Editing a nanobody against Coemansia Rad7

The target was the UV-damaged DNA-binding protein Rad7 from an unclassified Coemansia, possibly a single domain of it.

Target sequence: MAAFFARRNGFTRVDLGRCYMLTDNAVQELVRHSGATLRHLSLNSVDDSLTQNGLLALAGQMFEQCVGGKEPRLAEQTLGCVGLEVLDVSWVRSTTDNVLETVVSQCKRLASISVYGCGSVSAFAPVRPGLKYVGRECDTL

Starting nanobody, numbered sequentially along the chain: EVQLVESGGGVVQPGGSLRLSCVASRITSLSPYMAWYRQTPGNQRDWLATIILDTILYYADSVKGRFTVSRDNAKNTVYLQMNSLRPEDTALYYCRDYVKDYWGQGTLVTVSS

Structure prediction before any mutation:
């Protein structure tokens, strides 16, 4: 998956729903090559292999994965997905208020974030005029 | 100017515990990417632990299982919990902000009988 995104750019709508082997590096390569054009992204129901480090890539913050015992490296940063309007991270259980604070701060055109099944997204998730959370547990009974 | 301030160092017996703290000296928030290092006289700084946000943790093999890095975003503080301390853990301990490439002045930990 990472090699696919490294060889292609200019994607505006990407649906990686239920990509069970999706890695942080694959998301990082997507953002590196298509982040400036990306408007809609679904990561719905991807495997636990996607961590907050991969989600930070949406904000242009890229930390290279390292094998155990070695210091991780901060890669060259980008502006991230500055035109992103719709994000679906439903069932991406690594999604937290903290990672969303960084993503929402950088992705200023975000209007909708779907967070079904994200138990670590609370009422303290970042707020902004024109931004809606869909499927947030605290918004239901 | 932003400075990182480490605290919590001191003298402790072998097998003891200490918790180090790292805060920014001004209003500036710590970045998502923070680390702890240590240094003994005449040596390079050794990386110990990295935290990304509050849940993604990496450790050097020499401290894995004994040291725990954590973060409290409400207090803009990163911690290093050091357990089962050994004399070879005696060093000056630093925190680092990877994004801004800031370092603190260090806090001294001495492990001796």
């Amino acid at each position: 998956m990472a090699a696919f995104f490294a060889r292609r750019n200019g994607f505006t709508r990407v649906d990686l729903g239920r990509c069970y082997m999706l890695t942080d590096n694959a998301v990082q390569e997507l953002v590196r090559h298509s982040g400036a054009t990306l408007r809609h992204l679904s990561l719905n129901s991807v495997d636990d292999s996607l961590t907050q480090n991969g989600l930070l890539a949406l904000a242009g913050q890229m930390f290279e994965q390292c094998v155990g015992g070695k210091e991780p490296r901060l890669a060259e940063q980008t502006l991230g997905c500055v035109g992103l309007e719709v994000l679906d991270v439903s069932w991406v259980r690594s999604t937290t208020d903290n990672v969303l604070e960084t993503v929402v701060s950088q992705c200023k055109r975000l209007a909708s974030i779907s967070v079904y099944g994200c138990g670590s997204v609370s009422a303290f998730a970042p707020v902004r005029p024109g931004l809606k959370y869909v499927g947030r547990e605290c918004d239901t009974l | 100017e932003v400075q990182l301030v480490e605290s919590g160092g001191g003298v402790v017996q072998p097998g003891g515990s200490l918790r180090l703290s790292c805060v920014a000296s001004r209003i500036t928030s710590l970045s998502p990417y923070m680390a702890w290092y240590r240094q003994t006289p005449g040596n390079q700084r050794d990386w110990l632990a990295t935290i990304i946000l509050d849940t993604i943790l990496y450790y050097a093999d020499s401290v894995k299982g004994r040291f725990t890095v954590s973060r409290d975003n409400a207090k803009n503080t990163v911690y290093l919990q050091m357990n089962s301390l050994r004399p070879e853990d005696t060093a000056l301990y630093y925190c680092r902000d990877y994004v801004k490439d800031y370092w603190g002045q260090g806090t001294l930990v001495t492990v001796s009988s």

All structures and effects on binding described here were computed, so they are plausible guesses rather than measurements.

Trial 1. L53F and D54W changed neighbours in CDR2. Leu53 had rested against target Gln52, Leu56, Asn98 and Val99, while Asp54 hydrogen-bonded to target Asn98. The pair was predicted to impair binding severely, and the start remained the running best. The variant could not be placed reliably; perhaps the rings were too bulky here.

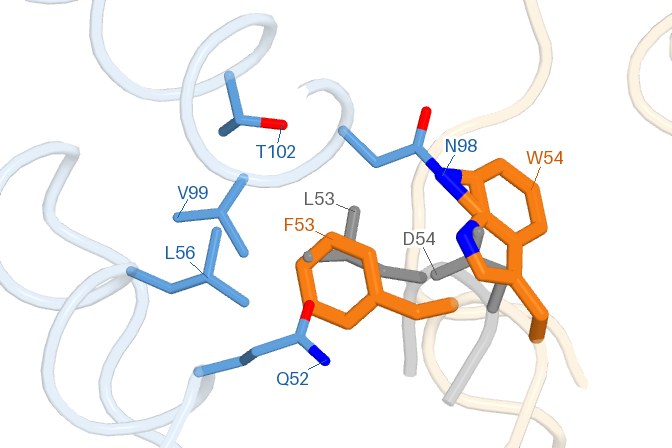
L53F and D54W near target Gln52, Leu56 and Asn98, with old side chains gray, new ones orange and target residues blue. In every panel, a dashed line is a polar contact in that particular model; the text counts only contacts that most of the models share.

Trial 2. Y33N came with D54E. In CDR1, Tyr33 had touched target Leu56, Gln61, Phe63 and Leu74 and hydrogen-bonded to the Gln61 backbone; Asp54 bonded to target Asn98. The modelled interaction got weaker, and both edits were dropped. No trustworthy arrangement emerged, although losing the ring's hydrophobic packing was a plausible cause.

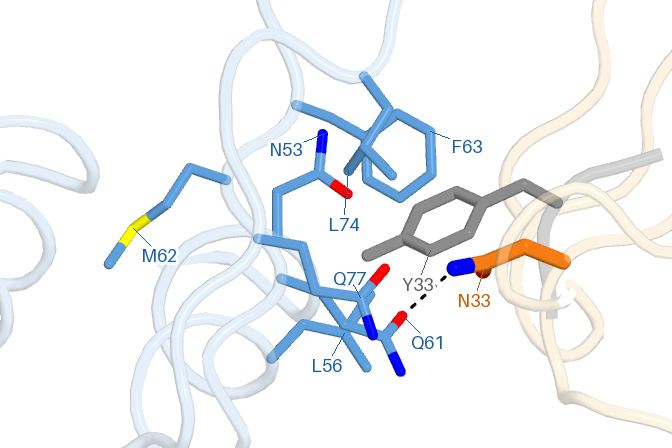
Y33N beside target Leu56, Gln61, Phe63 and Leu74.

Trial 3. P32N and Y58Q replaced a proline lying against target Leu56 and a tyrosine lying against target Pro72. The modelled interface improved, making this the running best. Asn32 hydrogen-bonded to target Gln61 and Thr102, whereas Gln58 only grazed the target loop from Cys66 to Pro72. The amide at position 32, offering bonds that proline cannot, probably helped, but neither edit was tested alone.

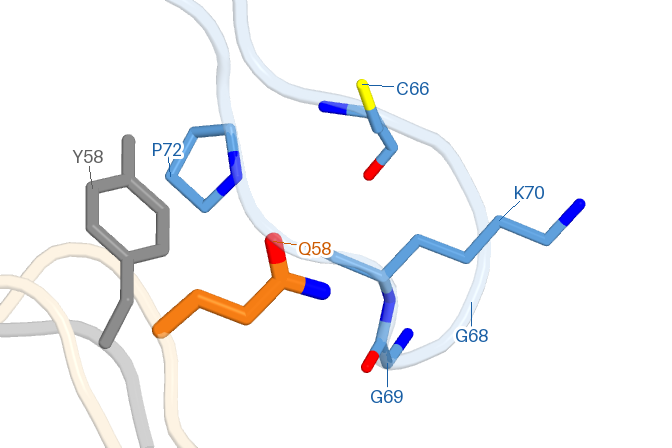
Y58Q beside target Cys66, Gly69, Lys70 and Pro72.

Trial 4. Y98N and V99L altered CDR3, where Tyr98 had contacted target Phe63 and hydrogen-bonded to target Glu71, and Val99 had brushed target Leu74. The edits were predicted to be tolerated, without clear gain, and were not kept. Binder Asn98 scarcely reached Glu71, while Leu99 met target Gln61 and Gln77. Gains and losses may have cancelled.

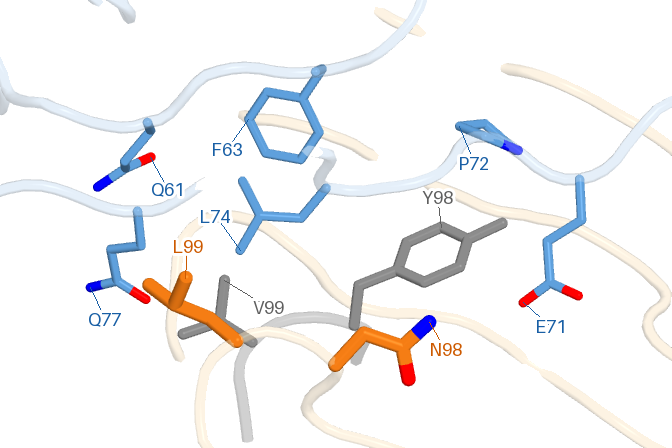
Y98N and V99L with target Gln61, Phe63, Glu71 and Gln77.

Trial 5. Y33F removed the hydroxyl from the tyrosine bonded to the target's Gln61 backbone, and V99I enlarged the valine near target Leu74. Predicted to improve binding, both entered the running best. Phe33 lost the hydrogen bond but retained the ring's packing and added target Met62, suggesting that the ring mattered more than the hydroxyl. Ile99 made only glancing contact.

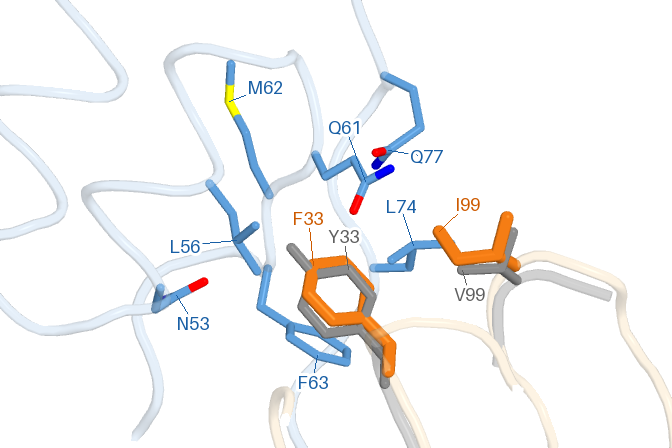
Y33F and V99I with target Gln61, Met62, Phe63 and Leu74.

Trial 6. S29K, L53G and I56N came together. Ser29 and Ile56 had no persistent target contacts, while Leu53 leaned on target Leu56, Asn98 and Val99. The modelled interaction got stronger, and all three were carried forward. Lys29 formed a salt bridge with target Glu101, and Asn56 hydrogen-bonded to target Thr51. Removing the leucine side chain may also have let nearby polar groups settle closer: binder Asn32 gained a bond to target Asn98, and Asp54 gained bonds to target Gln52 and Thr96.

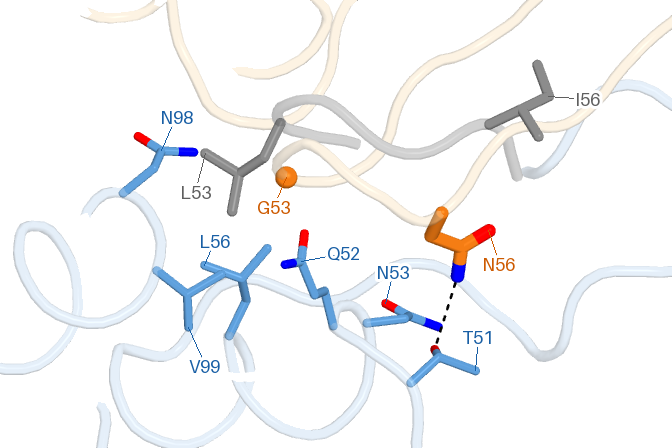
L53G and I56N with target Thr51, Gln52, Leu56 and Asn98.

Trial 7. N32V and F33W changed CDR1. Asn32 had hydrogen-bonded to target Gln61, Asn98 and Thr102, and Phe33 occupied the patch around target Phe63. The modelled interface deteriorated sharply, so neither was kept. Val32 touched target Leu56 and Asn98 without hydrogen bonding, while Trp33 lay toward target Pro72 and Arg73. Lost polar bonds, the larger ring or both could have been responsible.

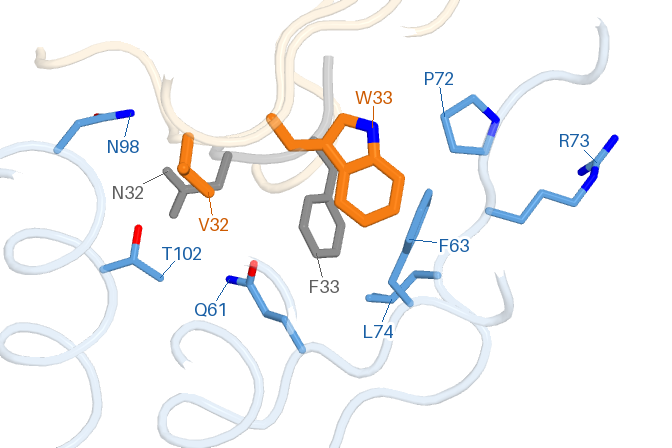
N32V and F33W with target Phe63, Pro72, Asn98 and Thr102.

Trial 8. N56V and Y98V put valines in place of residues hydrogen-bonded to target Thr51 and Glu71, respectively. The combination was predicted to be very damaging and was discarded. Both bonds vanished, although Val98 still touched target Phe63, and binder Asp54 lost a bond to target Gln52. The contacts did not reveal which loss mattered.

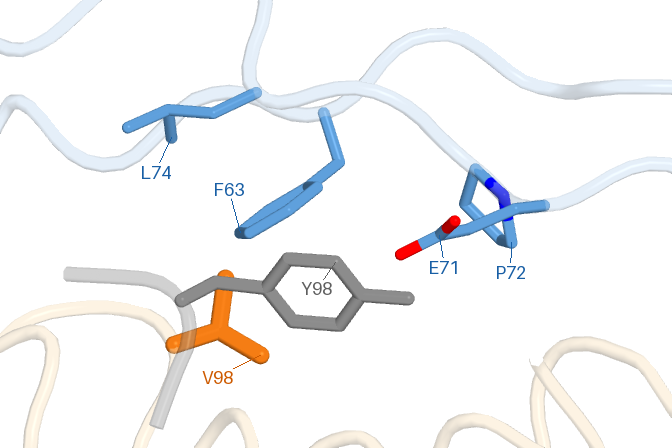
Y98V beside target Phe63 and Glu71.

Trial 9. D54T and T55S altered the CDR2 tip. Asp54 had hydrogen-bonded to target Gln52, Thr96 and Asn98, and Thr55 also held Gln52. The modelled interaction became much weaker, leaving the running best unchanged. Thr54 bonded only to Gln52, which Ser55 hardly touched. Threonine probably could not span the polar site as the carboxylate had, though the serine may have shared the blame.

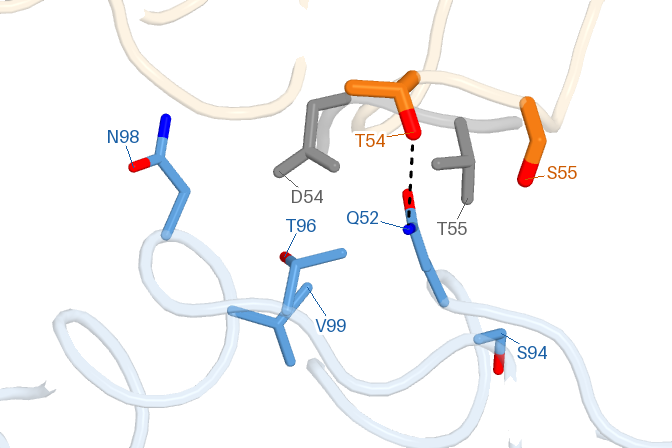
D54T and T55S with target Gln52, Thr96 and Asn98.

Trial 10. G53M and Y98R replaced a glycine that skimmed the target and the tyrosine contacting target Phe63 and Glu71. Binding was predicted to be greatly impaired, and the edits were dropped. Yet Met53 packed against target Leu56, Asn98 and Val99, and Arg98 formed a salt bridge with Glu71. Binder Asn32 lost its hold on target Leu56 and its bond to target Asn98, so methionine may have crowded it.

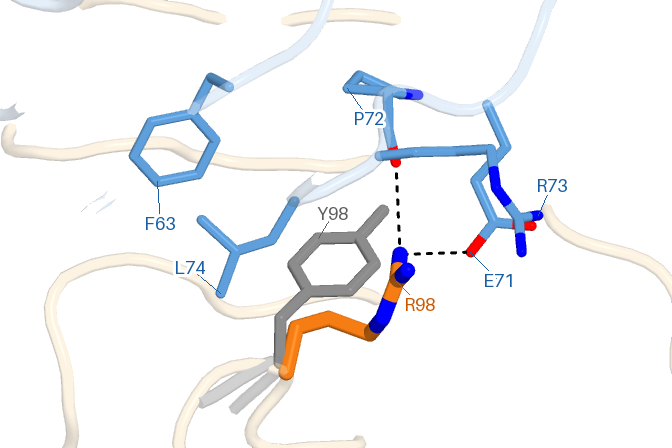
Y98R beside target Phe63, Glu71 and Pro72.

Trial 11. D54N neutralized the aspartate bonded to target Gln52, Thr96 and Asn98, while Y98N removed the ring beside target Phe63 and Glu71. The pair was predicted to be advantageous and gave the new running best. Asn54 kept the same hydrogen-bond partners, binder Asn98 made no lasting contact, and Asn32 gained a bond to the backbone of target Asn98. Since Y98N had accompanied no gain in trial 4, the neutral amide at position 54 seemed the likelier contributor, though the backgrounds differed.

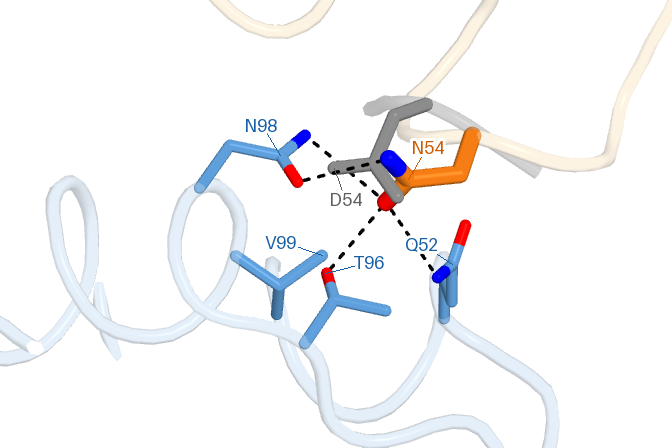
D54N among target Gln52, Thr96 and Asn98.

Trial 12. I52N, T55S and N56Y all fell in CDR2. Ile52 had packed against target Phe63 and Pro72, the Thr55 backbone bonded to target Gln52, and Asn56 grazed target Asn53 and Cys66. The modelled interface deteriorated badly, and the running best stood. With no dependable placement, the cause was uncertain, but a polar residue at binder position 52 would probably suit that hydrophobic patch poorly.

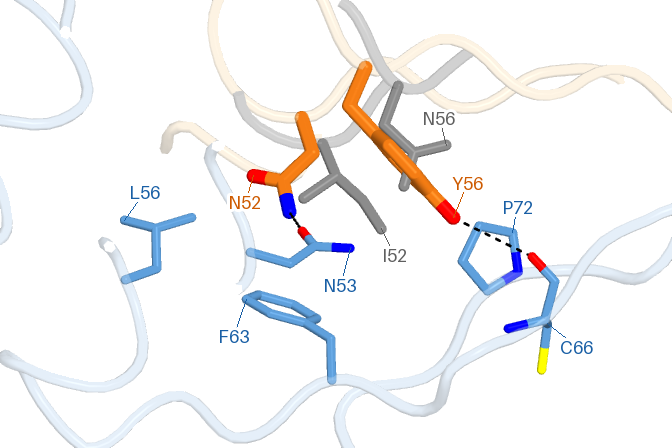
I52N and N56Y with target Asn53, Phe63, Cys66 and Pro72.

Trial 13. N32S was paired with F33W. Asn32 had hydrogen-bonded to target Asn98 and Thr102, and Phe33 touched target Phe63, Pro72 and Leu74. A far weaker modelled interaction ruled out the pair. Ser32 merely touched target Asn98, and Trp33 lost Pro72. Serine was perhaps too short to replace the amide, although tryptophan again complicated the reading.

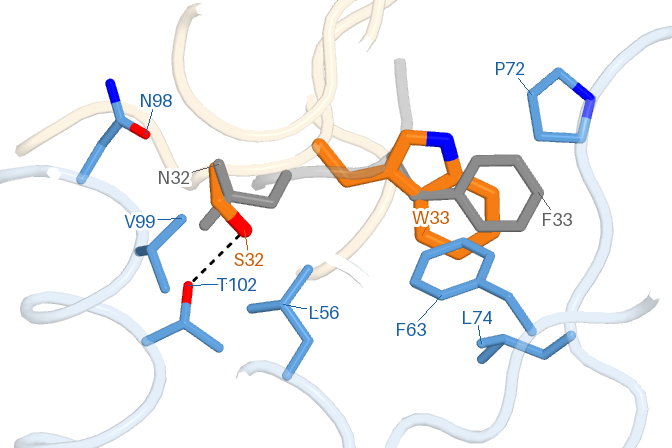
N32S and F33W with target Phe63, Leu74, Asn98 and Thr102.

Trial 14. N32H and I52R enlarged the asparagine bonded to target Asn98 and Thr102 and the isoleucine resting on target Phe63 and Pro72. They were predicted to be highly damaging and were set aside. The complex could not be modelled with confidence. Histidine may have disrupted the polar bonds, or arginine may have put charge against a nonpolar surface.

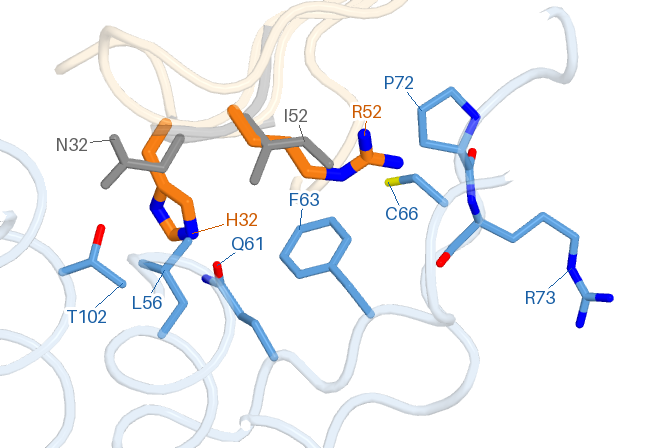
N32H and I52R, laid onto the earlier design's pose, with target Leu56, Phe63, Pro72 and Thr102.

Trial 15. N32R replaced the same asparagine, and I99V shortened a side chain that had reached target Gln61. The edits were predicted to impair binding heavily and were not retained. No reliable contacts could be read. Because earlier designs had accommodated valine at binder position 99, the long arginine was the likelier cause.

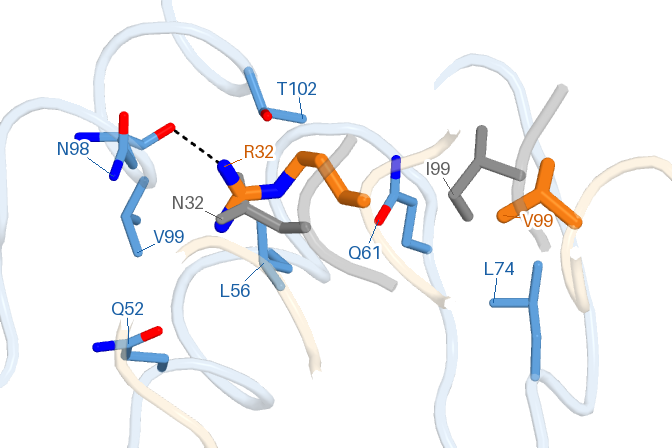
N32R and I99V with target Leu56, Gln61, Asn98 and Thr102.

Trial 16. N32I exchanged the hydrogen-bonding amide for a hydrocarbon, and Y59D replaced a tyrosine that lightly touched target Gly69. The modelled interface deteriorated greatly, and the running best stayed. Ile32 packed against target Leu56 and Asn98 without hydrogen bonds, Asp59 remained peripheral, and binder Asn54 lost its bonds to target Gln52. As with valine, packing alone seemed insufficient at position 32.

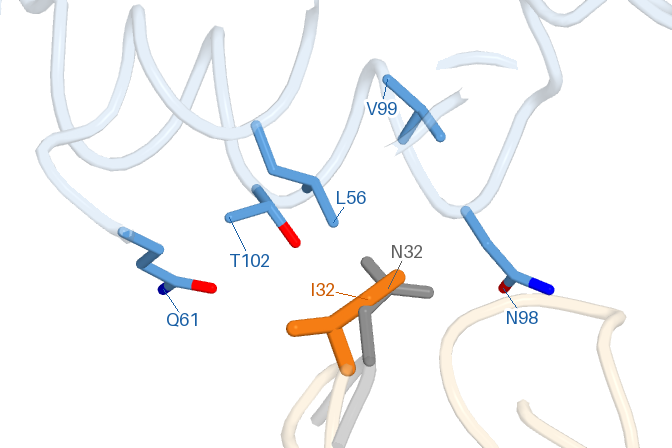
N32I among target Leu56, Asn98 and Thr102.

Trial 17. N32L, T50S and G53D were combined. Asn32 had bonded to target Asn98 and Thr102, Thr50 touched target Pro72, and Gly53 skimmed target Gln52, Asn98 and Val99. The modelled interaction got much weaker, and none was kept. The binder's placement was uncertain; leucine's inability to form side-chain hydrogen bonds and crowding by aspartate were both possible causes.

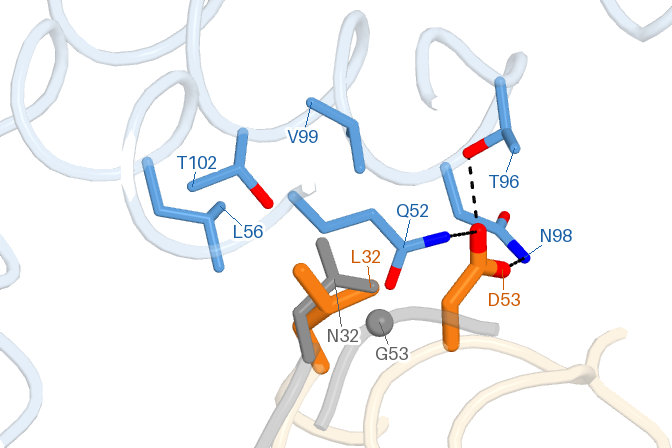
N32L and G53D with target Gln52, Leu56, Asn98 and Thr102.

The overall best design came from trial 11 and was predicted to bind far better than the start. It carried S29K, P32N, Y33F, L53G, D54N, I56N, Y58Q, Y98N and V99I.

Final sequence: EVQLVESGGGVVQPGGSLRLSCVASRITKLSNFMAWYRQTPGNQRDWLATIIGNTNLQYADSVKGRFTVSRDNAKNTVYLQMNSLRPEDTALYYCRDNIKDYWGQGTLVTVSS

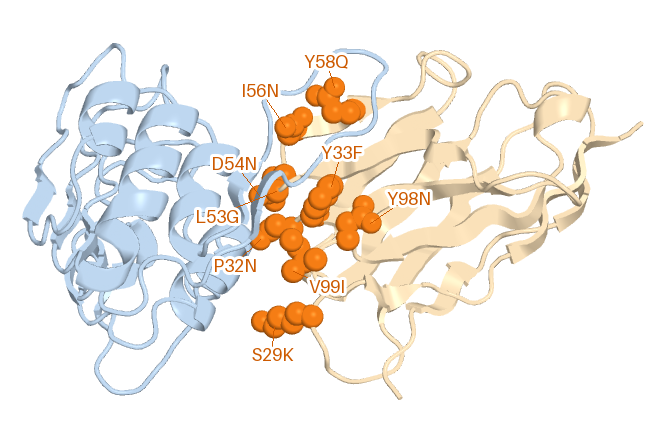
The final complex, with the target pale blue, the binder pale orange and side chains that differ from the start as orange spheres.

Against this target, the predictions favored compact amides at binder positions 32 and 54, hydrogen-bonding into the site formed by target Gln52, Thr96, Asn98 and Thr102. They also favored glycine at binder position 53 and a lysine at 29, opposite target Glu101. The hydrophobic patch of target Phe63, Pro72 and Leu74 suited binder Phe33 and Ile52. Framework Tyr37 and Trp47 held the target loop around Glu71, though neither was varied, while binder position 98 needed no direct contact.

The predictions disfavored designs that replaced Asn32, added bulk at binder positions 53 or 54, shrank or enlarged the ring at 33, made 52 polar or charged, or put serine at 55. Since every trial combined edits, these preferences remained inferences about individual positions.